Interviewer: How does a small helical protein grip a surface where greasy side chains lie among charges and exposed backbone? That is the problem posed by this DUF2808 domain-containing protein from Leptolyngbya.

The target sequence is: MKRFLSAVTATIVVFSFATAAQAAGSAKVPHLEGGSANLNNTKFSPGSYSLNVHVMGREISALTIEPQQSVYLSQNIQVFDQSNQRIEATVSMNGQTATIAFAQPVKPNTILRVELKDVRNPYSLSTALFSVNSQIVGLNSEIPLGTLQIATHYGRL

The starting minibinder is: SERERLRRALRILGKYYPGFAEYFFGGEESEKVRKELMKDPEFRRLLKRLKRLLKKGNIQFNPRDLEDQEIKDAYNFAKAFLELQ

A model of the two together, with the target as the first chain:
Amino acid sequence: MKRFLSAVTATIVVFSFATAAQAAGSAKVPHLEGGSANLNNTKFSPGSYSLNVHVMGREISALTIEPQQSVYLSQNIQVFDQSNQRIEATVSMNGQTATIAFAQPVKPNTILRVELKDVRNPYSLSTALFSVNSQIVGLNSEIPLGTLQIATHYGRL
Amino acid sequence: SERERLRRALRILGKYYPGFAEYFFGGEESEKVRKELMKDPEFRRLLKRLKRLLKKGNIQFNPRDLEDQEIKDAYNFAKAFLELQ
């Protein structure tokens, strides 16, 4: 194998609303900042994915991650800040949707690295899609952050 | 049908994303942006329709409607905006 196992691949944030914010590059709102896949080389082993959320504006109390297509999450999800400190959170599953409820509100200007472990997807999948919403402290409603496209081992050719 | 009208309304509301984003997360400019959004007669009309449907509790998305991420996102943004008004 001549390539390194982990690499930031071509990553596109696809968002029904958010394409303009990504293009602006100076958003004052929470946004997705790309991600990567670290897949096993066998079609029977689970893989892992990483995605980044830049918290802006208000504090957030939770993230909700919903995979699309034939991607299946597990509760094995860990969150770290930009200093590689673990952020304490409770992970719950509702169907295919994971909710990450933070033990303390996450302050603005935090970059969260969300590690999704034990993720199952078809061997031939070239792009994994994850829709991400945030829960703002003080609101009952979620705020969509967008849909992250992460190239898999097929899409990294 | 009323469901199809709702889907179409939510797609139109989705085009207001730059305003929603600036309102929710823009800091100093958020009240100015709220006022500009509320000056738009189409925006107001669509919000009134959504508010009425939410109050009646009769917004019924079938599974295919909820699978449309653009519609789901528009719904979540518009609902959060209404909650803060």

Designer: It has to cover the nonpolar groups while giving the polar ones suitable partners. Initially, binder helix 1 lays F24 and F25 against target I143, with F25 also reaching V29, P30 and I136. Helix 5 runs past target L139, I143 and P144 and adds polar contacts. The structures and all effects on binding here come from computation, not experiment.

Interviewer: What happens with Y to H at position 17 and F to V at position 24?

Designer: Predicted binding is about unchanged, so the starting design remains the parent. The histidine keeps the tyrosine's contacts with target F17, A18 and A21, adds A20, and hydrogen bonds to the backbone of target F17. The smaller valine loses target I143 and only grazes R58. The binder repositions, and the mutations may offset each other.

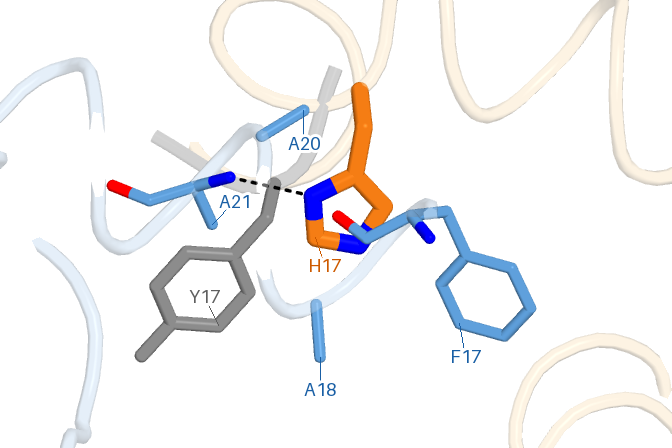
Y to H at position 17 near target F17, A18, A20 and A21, with the old binder overlaid on the new pose, the old side chain gray, the new one orange and target residues blue. Only one of the repeated predictions is pictured each time, with dashes for its possible hydrogen bonds; the discussion ignores those that don't recur across predictions.

Interviewer: And L to F at position 84?

Designer: The modelled interaction is no stronger or weaker, and the parent stays. Near the end of helix 5, the leucine rests on target L139, whereas the ring lies against R58 in a shifted pose. Binder Y17 also picks up target A20. These contacts apparently make an even trade.

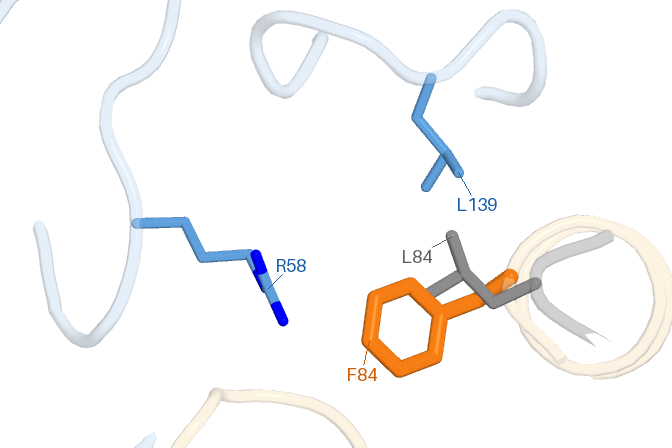
L to F at position 84 with target R58 and L139, the old binder overlaid on the new pose.

Interviewer: What about P to Q at position 18 with F to Y at position 77?

Designer: That is a predicted gain, and this design becomes the parent. The tyrosine keeps the ring against target I143 and P144 and adds a hydrogen bond to the P144 backbone, which suits a nonpolar patch with an exposed carbonyl. Position 18 has no lasting target contact either way, but removing a proline could affect helix 1, so neither mutation gets sole credit.

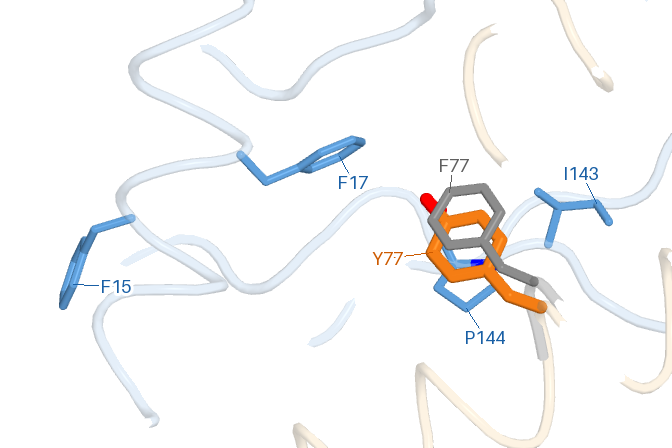
F to Y at position 77 with target F15, F17, I143 and P144.

Interviewer: How do R to K at position 64 and N to K at position 76 fare?

Designer: Together they are predicted to stabilize the complex, and both carry forward. The asparagine simply leans on target P144. The longer lysine keeps that contact, lies along E142, forms a salt bridge with it and hydrogen bonds to N133. That is a plausible explanation, since position 64 in helix 4 makes no consistent target contact, though the mutations are not separated.

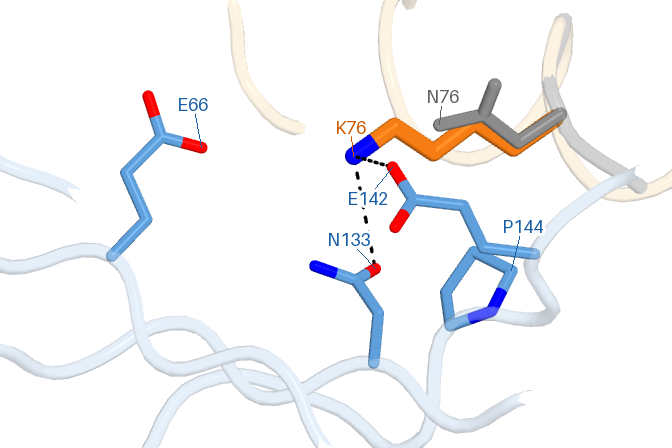
N to K at position 76 with target E66, N133, E142 and P144.

Interviewer: What does K to R at position 72 do?

Designer: It gives a predicted loss, so the lysine stays. Binder K72 forms a salt bridge with target E66, while the arginine loses it and merely brushes Q68. The charge is the same, so I infer that the broader, flat tip of arginine fits this spot less well.

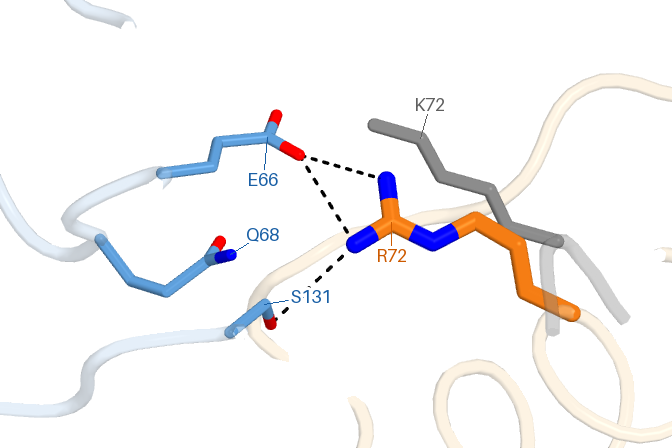
K to R at position 72 with target E66, Q68 and S131.

Interviewer: Take F to L at position 24 with A to L at position 80.

Designer: This design is expected to be a much weaker binder and is dropped. L24 keeps the parent's backbone hydrogen bond to target R58 but loses I143. The alanine at 80 sits just within reach of target L139, S141, E142 and I143, and leucine there presses against S141 and I143. The pose moves, and binder F25 trades target L145 for R58. The extra bulk may wedge the surfaces apart, although position 24 could share the blame.

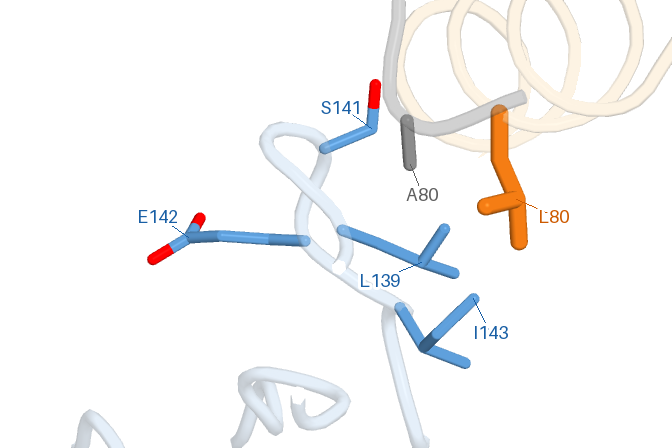
A to L at position 80 with target L139, S141, E142 and I143.

Interviewer: And Y to Q at position 17?

Designer: The modelled interaction gets stronger, making this the new parent. Glutamine preserves the contact with target F17 and adds a hydrogen bond to T19 as the binder shifts. A flexible amide may suit this stretch, reaching the threonine while still lying against the ring.

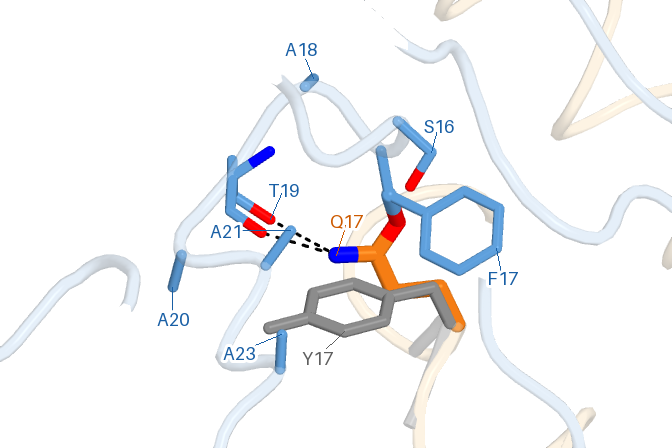
Y to Q at position 17 with target residues including F17, A18 and T19.

Interviewer: What comes of Y to F at position 77 with A to Y at position 80?

Designer: A large predicted loss, and the parent is kept. No reliable binding arrangement emerges, so I cannot describe new contacts. Phenylalanine at 77 is compatible with the starting complex, which casts suspicion on putting a big ring into the alanine's tight space beside target S141 and I143. That remains an inference from paired mutations.

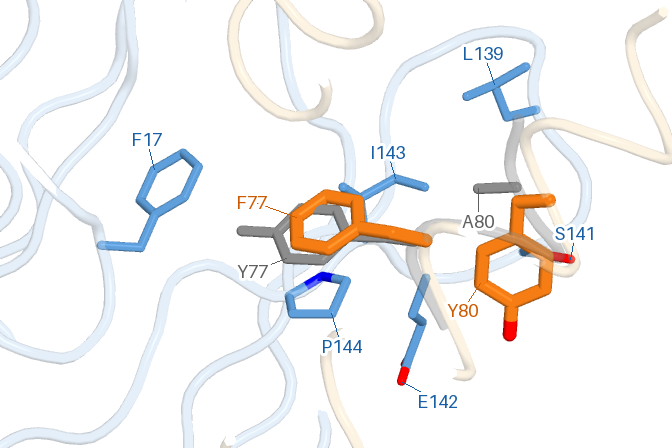
Y to F at position 77 and A to Y at position 80 with target F17, L139, S141, E142, I143 and P144.

Interviewer: How about L to I at position 84?

Designer: It is computed to be neutral and is not adopted. Isoleucine meets target L139 just as leucine does, with some movement of the binder. The branching of the side chain seems to matter little here.

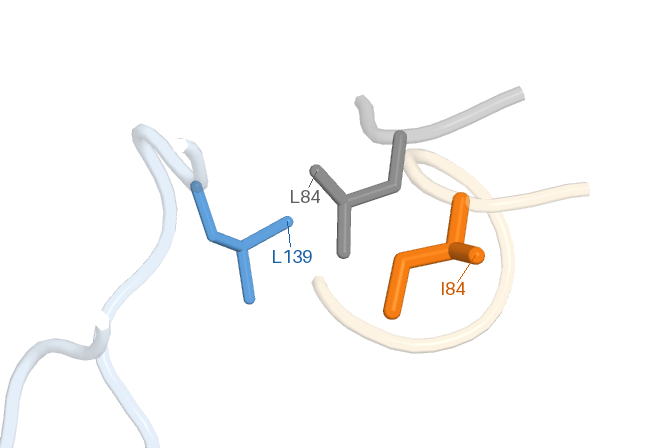
L to I at position 84 with target L139.

Interviewer: And L to M at position 84?

Designer: Expected binding stays about level, so leucine remains. The pose adjusts, and methionine also rests on target L139. Its longer, more flexible chain finds no additional partner.

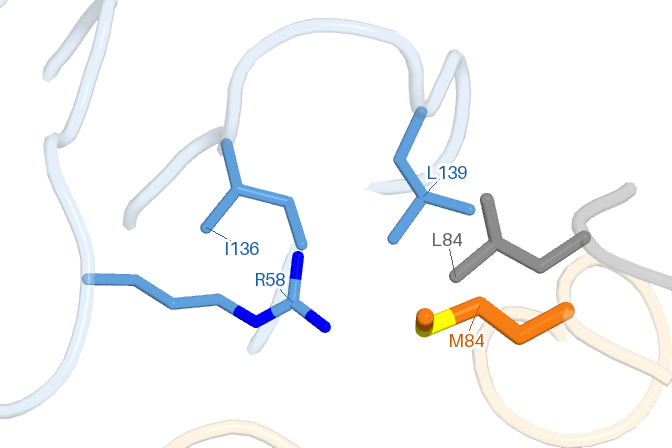
L to M at position 84 with target R58, I136 and L139.

Interviewer: What about Y to E at position 77 with L to Y at position 84?

Designer: The pair is predicted to destabilize the complex severely and is discarded. The binder's placement becomes too uncertain to read contacts from. Glutamate replaces the ring covering target I143 and P144 with a charge, probably a poor match for that nonpolar surface. Position 84 accepts phenylalanine in an earlier design, but a cost from tyrosine cannot be excluded.

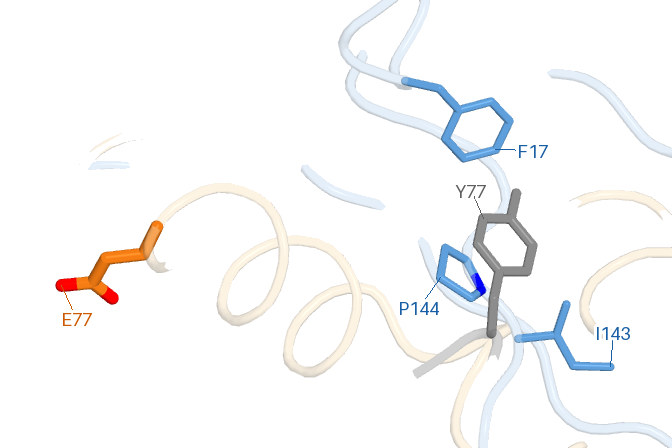
Y to E at position 77 with target F17, I143 and P144, the variant overlaid on the earlier design's pose.

Interviewer: What is the effect of L to R at position 84?

Designer: It is computed to be unfavorable, so the parent stands. Arginine still lies against target L139 but brings its positive charge close to R58. Binder F24 gains target I136 and L139 in the altered pose, apparently without compensating. Repulsion would explain why arginine differs from the uncharged single replacements here.

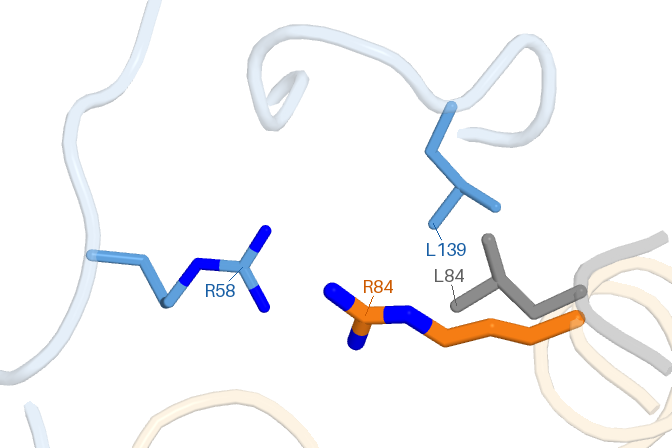
L to R at position 84 with target R58 and L139.

Interviewer: And A to Q at position 21 of the binder?

Designer: This design is expected to be a stronger binder and takes over as the parent. Both alanine and glutamine touch target V29 from helix 1. The pose changes, but the contacts do not explain the gain.

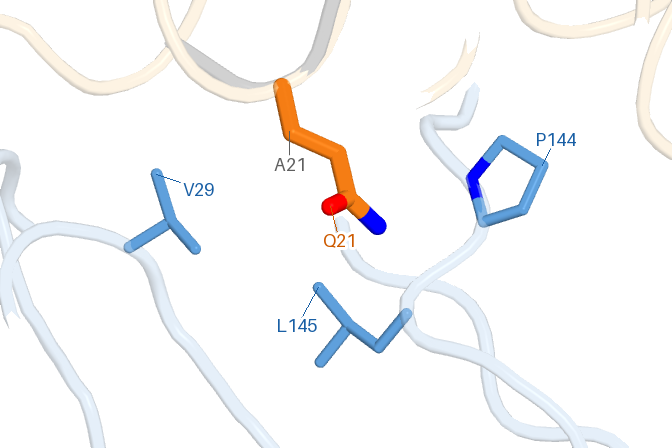
A to Q at position 21 with target V29, P144 and L145, the old binder overlaid on the new pose.

Interviewer: What does R to E at position 49 do?

Designer: There is no clear predicted gain or loss, and arginine is retained. The binder shifts, but neither residue at this helix 3 position engages the target consistently, which probably explains why reversing the charge matters so little.

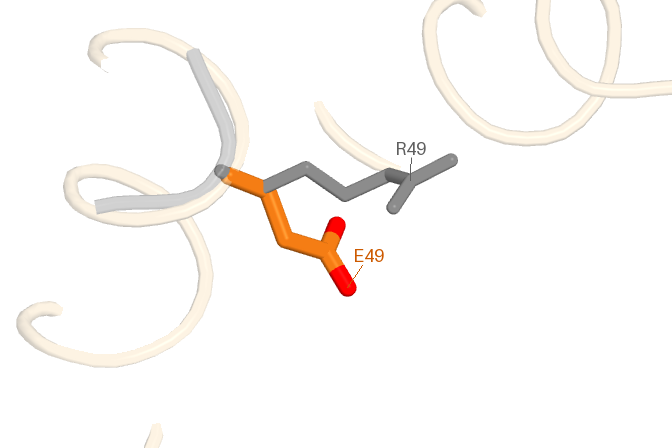
R to E at position 49, with no target residue close enough to draw.

Interviewer: And R to K at position 34?

Designer: The modelled interaction holds steady, as does the parent. This helix 2 position keeps its positive charge and, despite a change in pose, has no regular target partner before or after.

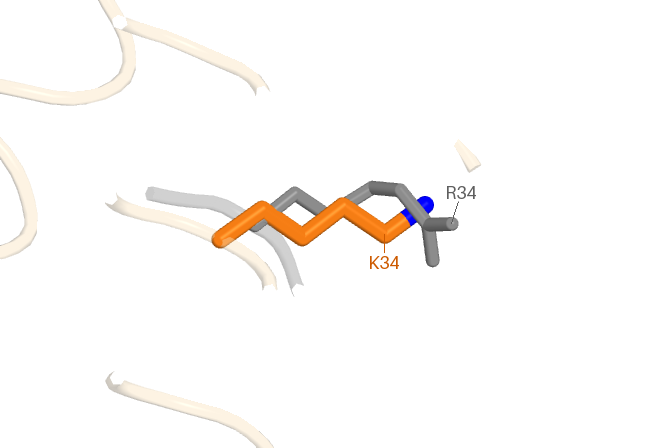
R to K at position 34, with no target residue close enough to draw.

Interviewer: How does E to S at position 83 turn out?

Designer: Predicted binding hardly changes, and glutamate stays. It lies against target L139 and N140 and hydrogen bonds to the backbone of N140 and S141 and to the S141 side chain. The short serine only skims S141. Binder F25 gains target R58 as the pose shifts, which may compensate, or those hydrogen bonds may be worth little because they compete with water.

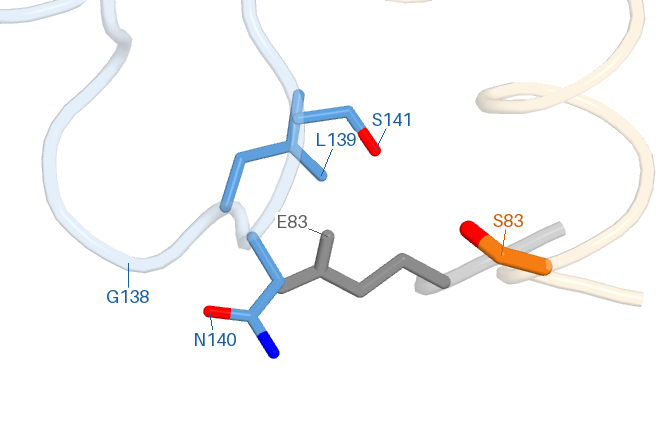
E to S at position 83 with target G138, L139, N140 and S141.

Interviewer: Which design comes out best overall?

Designer: The one carrying Q17, Q18, Q21, K64, K76 and Y77. It is expected to be a far stronger binder than the start, and its interface is modelled with confidence, although binder Q17 has no consistent target contact in that structure.

Its sequence is: SERERLRRALRILGKYQQGFQEYFFGGEESEKVRKELMKDPEFRRLLKRLKRLLKKGNIQFNPKDLEDQEIKDAYKYAKAFLELQ

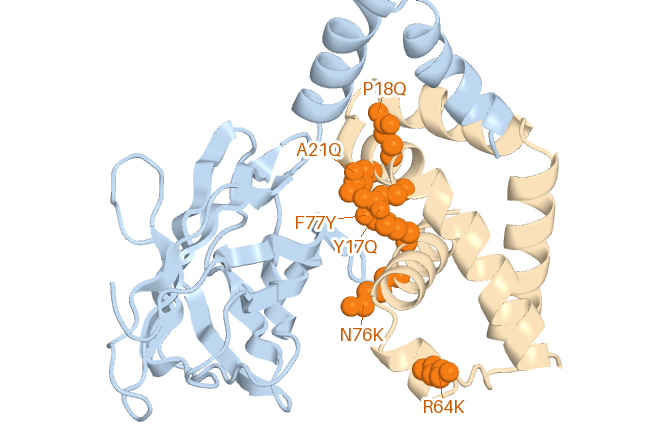
The whole final complex, with the target pale blue, the binder pale orange and side chains that differ from the start as orange spheres.

Interviewer: So what does this target want from a binder?

Designer: The predictions favor a nonpolar center built around target I143 and P144. Binder F25 spans target V29, P30, I136, I143 and L145, supported by F24, while a ring at 77, tyrosine in the best design, covers I143 and P144. Around that center, they favor lysine at 72 facing target E66, lysine at 76 facing E142 and N133, and glutamine at 17 and 21. Binder Q69 adds hydrogen bonds to target Q68 and S131, and D73 rests on P144, though neither is varied.

Position 84 accepts several nonpolar side chains, and 83 tolerates serine. The predictions argue against arginine at 72 or 84 and, less certainly because those mutations come in pairs, against a negative charge at 77 or bulk in place of the small alanine at 80.